The target is a lipoate--protein ligase from the TACK group of archaea. The site of interest combines a strand, a loop rich in aromatic residues, an acidic stretch of helix and neighboring loops.

Target sequence: MIGSVDVVQSGSALYKAKKGLIKIKLEVDEGRIKDLRIEGDFFFYPEDRLWDLEKNLVGCKVEVEELTQRIAEFYKSNDISSPGVKPEDFAKAIILAAKSVAV

Starting minibinder, 81 residues: STNEFVRLARAGAEALLAGDDAEARRLIEEMARAAREEGYTGRVRPPTLEDLIDTMVEAAVEIKGDVSPEELLRRARRLFQ

Folding the sequences together gives this model.
Amino acid sequence: MIGSVDVVQSGSALYKAKKGLIKIKLEVDEGRIKDLRIEGDFFFYPEDRLWDLEKNLVGCKVEVEELTQRIAEFYKSNDISSPGVKPEDFAKAIILAAKSVAV
Amino acid sequence: STNEFVRLARAGAEALLAGDDAEARRLIEEMARAAREEGYTGRVRPPTLEDLIDTMVEAAVEIKGDVSPEELLRRARRLFQ
Repeated sequence: MIGSVDVVQSGSALYKAKKGLIKIKLEVDEGRIKDLRIEGDFFFYPEDRLWDLEKNLVGCKVEVEELTQRIAEFYKSNDISSPGVKPEDFAKAIILAAKSVAV
Repeated sequence: STNEFVRLARAGAEALLAGDDAEARRLIEEMARAAREEGYTGRVRPPTLEDLIDTMVEAAVEIKGDVSPEELLRRARRLFQ
């Protein structure tokens, strides 16, 4: 009950990929993504699919394997081009943001 | 559209693998045009020349898996020097 207030936590991270810098803002509720914002200094095409990726990941567990697999599937389905930035980079950036969550 | 950029990158990759430097150069310029027509909102950066070259080379490696990405990158970069 009141635990809902305690489990809704916000975090952020900057993550250095091979050819880019990923910026994450994250809200987590009971170990799952409640809200996600991805932006940064990297190439991601089409850019408007980034919004769809954010929405696709809402509800996912904050676990590197599940996130990586989900993002990789999204890449295949949407013909994403992001040289120097891989699905695992986003997953690690999200994990890093989750670790920065203040109590 | 979304498919146009990807199709141009693949065509450029085939040109690069075939040694058709003039066509590879032309297709990189077409990729730049296609990407700019999408518009960018500031969420991420618009593509640089290096991003376009990297995309084409990644496609080339997918097409022909035993090529040197570093050598293809070096050759593609020289097209614009």

All structures and binding effects described here are computed predictions, not laboratory measurements. Each candidate makes one replacement in the incumbent, the best design so far, and is compared with it.

What does T2M do at the binder's N-terminus, where Thr2 has no lasting contact with the target? The replacement is computed to be favorable, and this candidate becomes the incumbent. Met2 only grazes target Asp79, while the backbone of binder Gly42 gains a hydrogen bond to target Glu47. The methionine's own contact explains little.

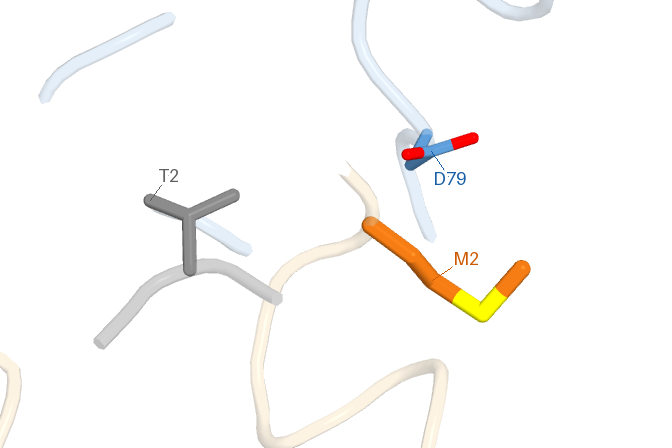
T2M near target Asp79, with the old binder laid onto the new pose, the old side chain gray, the new one orange and the target blue. Throughout, dashed lines are the polar contacts of just the one model drawn; the description keeps to bonds found in a majority of the models.

Binder Arg45, in a loop, lies against target Asp41 and Phe42, with a salt bridge to the first and a backbone hydrogen bond to the second. How does R45T fare? The modelled interaction gets much weaker, so Arg45 stays. Threonine still hydrogen-bonds to the Phe42 backbone but loses the salt bridge and the packing against Phe42. Either loss could matter.

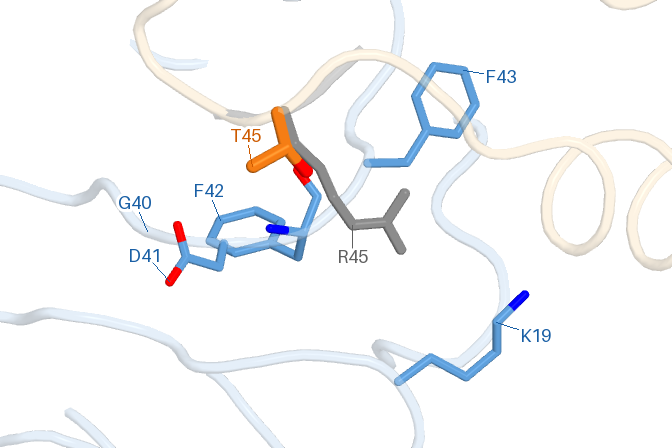
R45T with target Asp41, Phe42 and Phe43.

What follows from F5I in the binder's first helix, where Phe5 rests against target Phe43, Tyr45 and Ser81? It is expected to hurt and is set aside. Of those partners, Ile5 reaches only Tyr45, which suggests that a broad ring spans this aromatic patch better than a short, branched side chain.

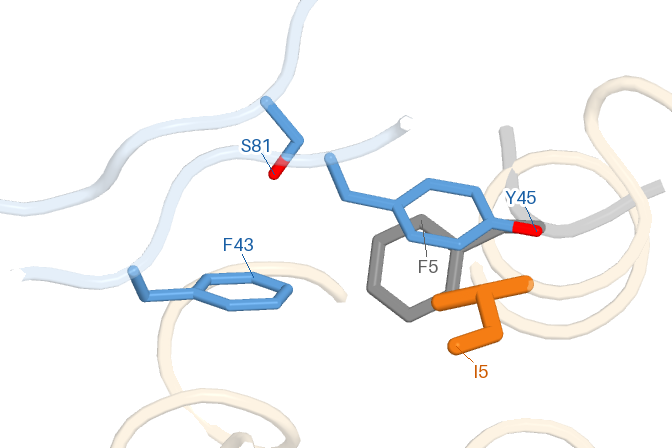
F5I with target Phe43, Tyr45 and Ser81.

Next along that helix, Val6 sits against target Asp79. What is the effect of V6S? This replacement is predicted to be beneficial and joins T2M in the incumbent. Ser6 hydrogen-bonds to Asp79, and binder Asn3 now does so too. A hydroxyl probably suits the carboxylate better than valine's methyl groups, which cannot donate a hydrogen bond.

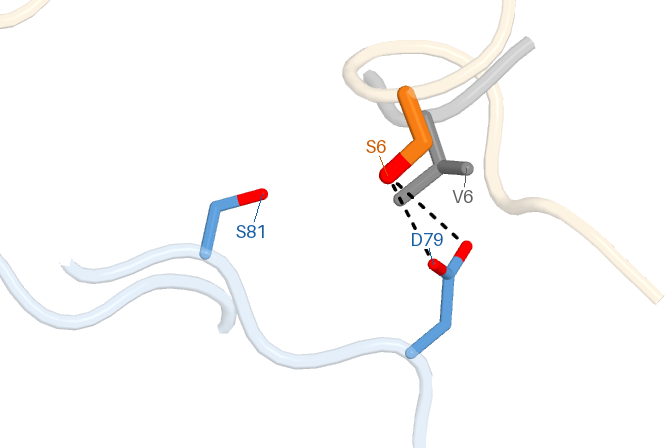
V6S with target Asp79 and Ser81.

What happens with R45V, which removes the arginine lying against target Asp41 and Phe42? The change is predicted to be neutral, and the incumbent stands. Val45 has no salt bridge, yet it keeps the backbone hydrogen bond and packs against both residues. Since the similarly shaped threonine lost the Phe42 packing, that contact seems more important than the charge.

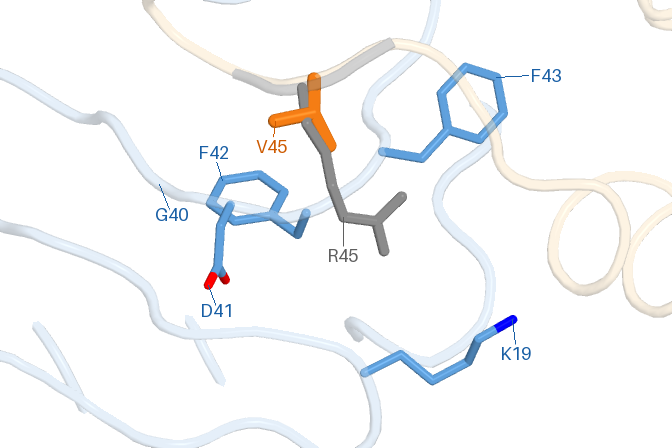
R45V with target Asp41, Phe42 and Phe43.

In the binder's third helix, Asp51 leans on target Phe43. What comes of reversing its charge with D51R? The candidate is expected to be a far weaker binder and is dropped. It cannot be placed reliably on the target, so there are no new contacts to interpret. Arginine may be too long here, or poorly suited to nearby target Lys19.

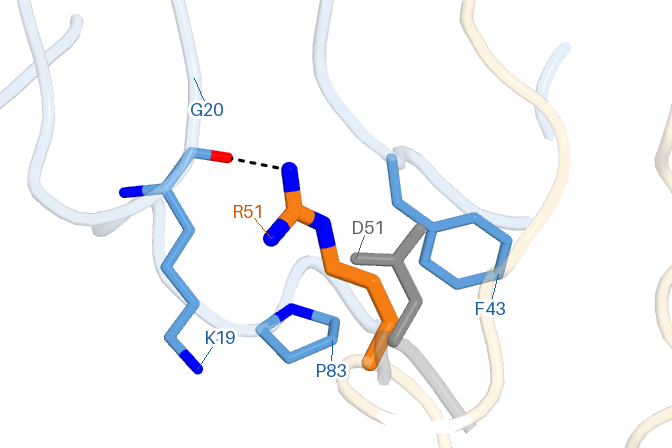
D51R with target Lys19, Phe43 and Pro83.

How does Y40H affect the binder loop, where Tyr40 just brushes target Glu47? The modelled interaction gets stronger, and His40 is carried forward. Its own contact with Glu47 is equally light, but binder Thr41 now packs against target Glu47 and Asp48, and binder Arg43 against target Glu39. Although binder Val44 loses a backbone hydrogen bond to Glu47, the smaller ring may let the loop settle better overall.

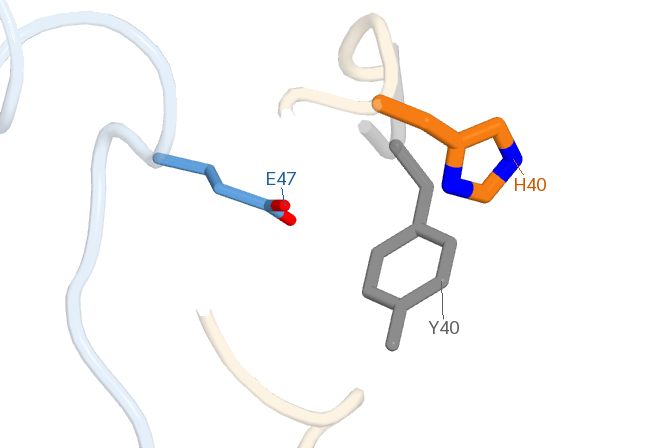
Y40H with target Glu47.

And if Asp51, in contact with target Phe43, keeps its charge but grows by one carbon through D51E? This is computed to be strongly unfavorable, and aspartate remains. Glu51 meets target Pro83 instead of Phe43, while binder Asn3 and Ser6 each lose a hydrogen bond to target Asp79. Together with D51R, this suggests that the position needs a short side chain, and that negative charge alone is not enough.

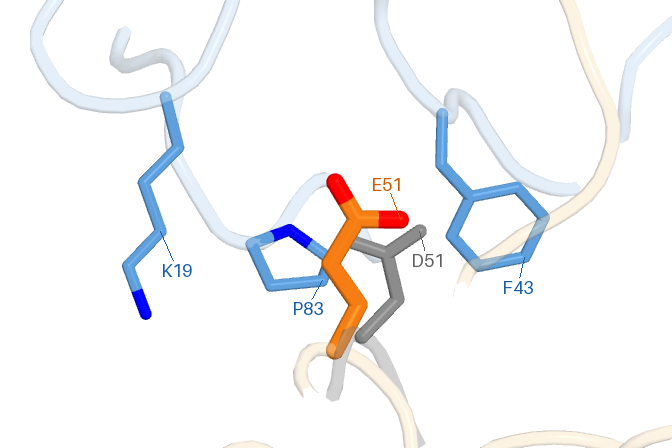
D51E with target Lys19, Phe43 and Pro83.

Binder Arg43 packs against target Arg37, Glu39 and Leu50, hydrogen-bonds to the backbones of Ile38 and Gly40, and forms a salt bridge with Glu54. Where does R43E leave the design? Predicted binding is about the same, so the incumbent holds. Glu43 retains only the backbone bond to Gly40 and contact with the like-charged Glu39. The backbone pairing may be what counts, or relief from repulsion by Arg37 may offset the losses.

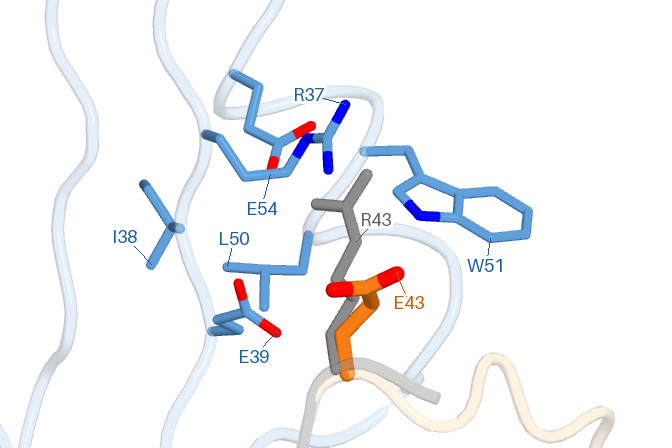
R43E with target Arg37, Glu39 and Glu54.

Ala34, in the binder's second helix, makes glancing contact with target Tyr45. What does A34L change? It is expected neither to help nor to hurt, and is not kept. Leucine also only skims Tyr45, so the added bulk apparently finds little to fill.

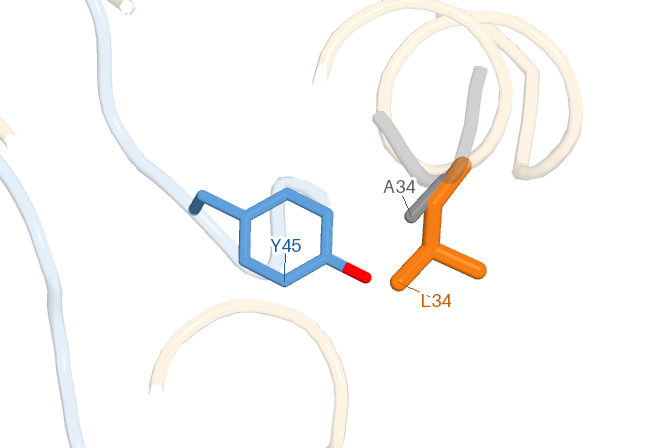
A34L with target Tyr45.

How does R45M, with its long, uncharged side chain, compare with the arginine packed against target Asp41 and Phe42? It is predicted to be deleterious, and Arg45 is retained. Methionine preserves the backbone hydrogen bond and the Asp41 contact but no longer packs against Phe42, again pointing to that packing as the useful feature.

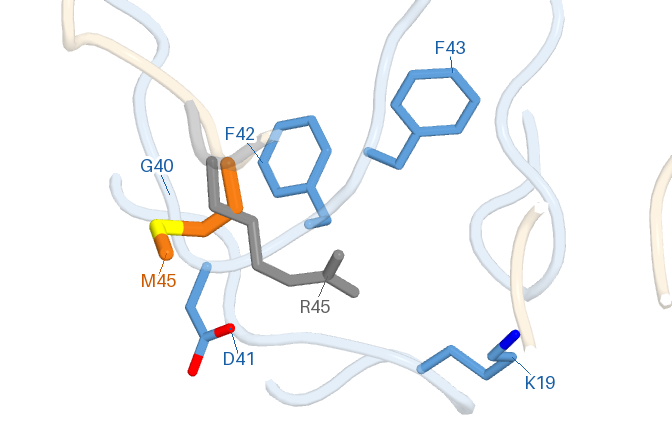
R45M with target Asp41, Phe42 and Phe43.

What about R43K, at the arginine that runs along the target strand and pairs with Glu54? The modelled interaction is essentially unchanged, and the incumbent stays. Lys43 keeps the salt bridge and the bonds to target Ile38 and Gly40, and lies against Leu50 and Trp51. Arginine, glutamate and lysine all share the backbone bond to Gly40, which may explain the tolerance here.

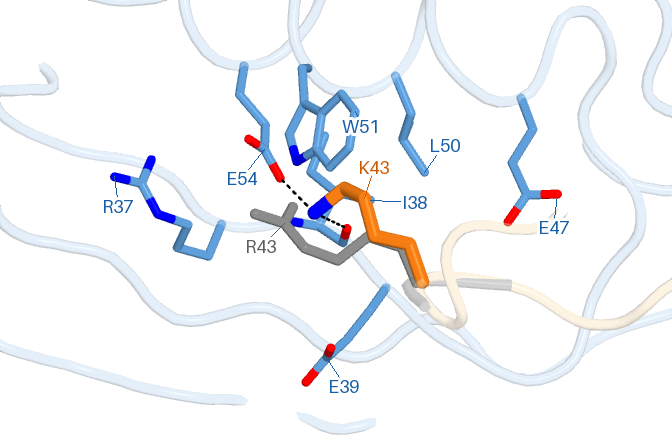
R43K with target Ile38, Leu50, Trp51 and Glu54.

R45Y puts an aromatic ring where arginine contacts target Asp41 and Phe42. With what result? A much weaker binder is expected, and the candidate is discarded. Tyr45 touches Asp41 but loses both the packing and the backbone hydrogen bond with Phe42. The bulky ring probably disturbs the alignment of the two backbones.

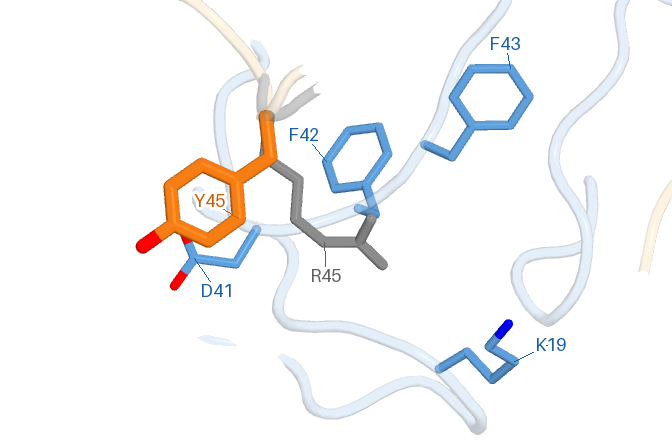
R45Y with target Asp41, Phe42 and Phe43.

Further along the binder loop, Pro47 rests on target Phe43. How does P47F turn out? The computed effect is neutral, so proline stays. Phe47 packs against the same residue, and a few contacts elsewhere slip away. The larger ring seems to offer no net advantage.

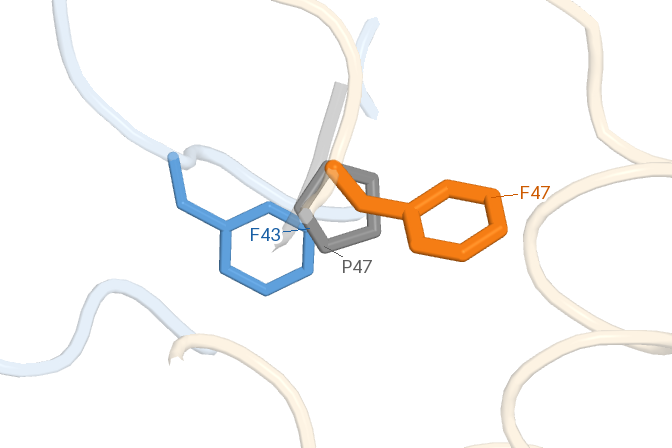
P47F with target Phe43.

What does V44W do where the binder's valine nestles against target Phe42 and Glu47? It is predicted to be highly deleterious and is not adopted. Trp44 keeps Glu47 but loses Phe42, and the contacts of neighboring binder residues rearrange. Tryptophan is probably too large for the space valine occupies.

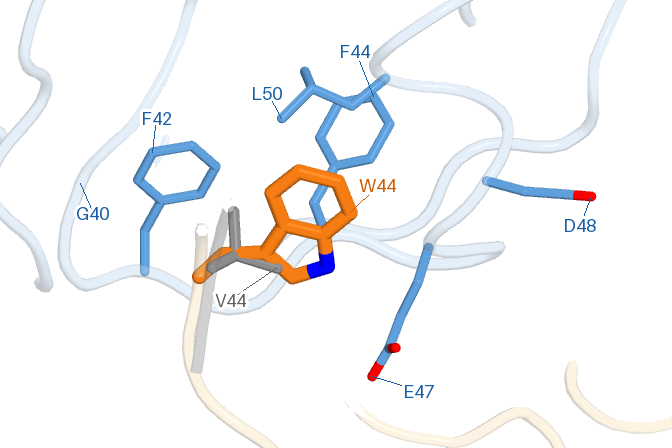
V44W with target Phe42, Phe44 and Glu47.

Binder Asn3 hydrogen-bonds to both the side chain and the backbone of target Asp79. What is the consequence of N3S? The modelled interaction gets weaker, leaving Asn3 in place. Ser3 makes only faint contact with target Tyr45 and Asp79, and likely lacks the reach and the amide group that supported those bonds.

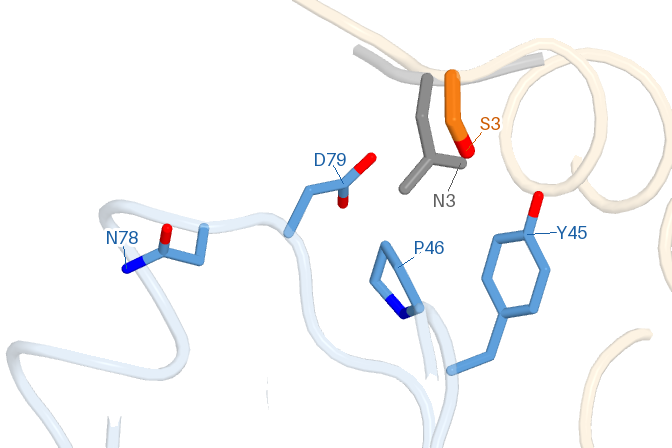
N3S with target Tyr45 and Asp79.

The best design of the series carries T2M, V6S and Y40H. It is expected to be a far stronger binder than the start, and its interface is predicted with confidence.

Final sequence: SMNEFSRLARAGAEALLAGDDAEARRLIEEMARAAREEGHTGRVRPPTLEDLIDTMVEAAVEIKGDVSPEELLRRARRLFQ

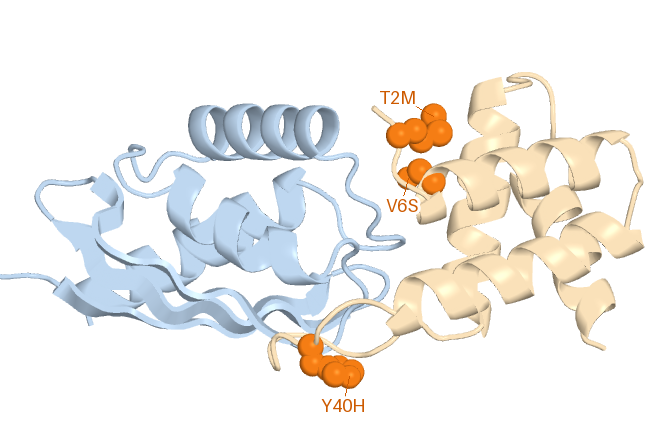
The final complex, with the target pale blue, the binder pale orange and the side chains that differ from the start as orange spheres.

Against this target, the predictions favor a binder loop whose backbone pairs with target Gly40 and Phe42 through positions 43 and 45. Position 43 accepts either charge. Position 45 does best with arginine or valine, which maintain packing against Phe42, and position 44 with compact valine rather than tryptophan. Histidine is preferred to tyrosine at 40, probably for indirect reasons.

Around that loop, the predictions favor phenylalanine at binder position 5 across target Phe43 and Tyr45, a short aspartate at 51 beside Phe43, and hydrogen-bonding partners for target Asp79 in Asn3 and Ser6. Methionine is favored at 2 without a clear structural cause, and extra bulk at 34 or 47 brings no predicted gain. The replacements to avoid are those that lengthen residue 51, shorten the reach of 3 or 5, or cost 44 or 45 its packing against target Phe42.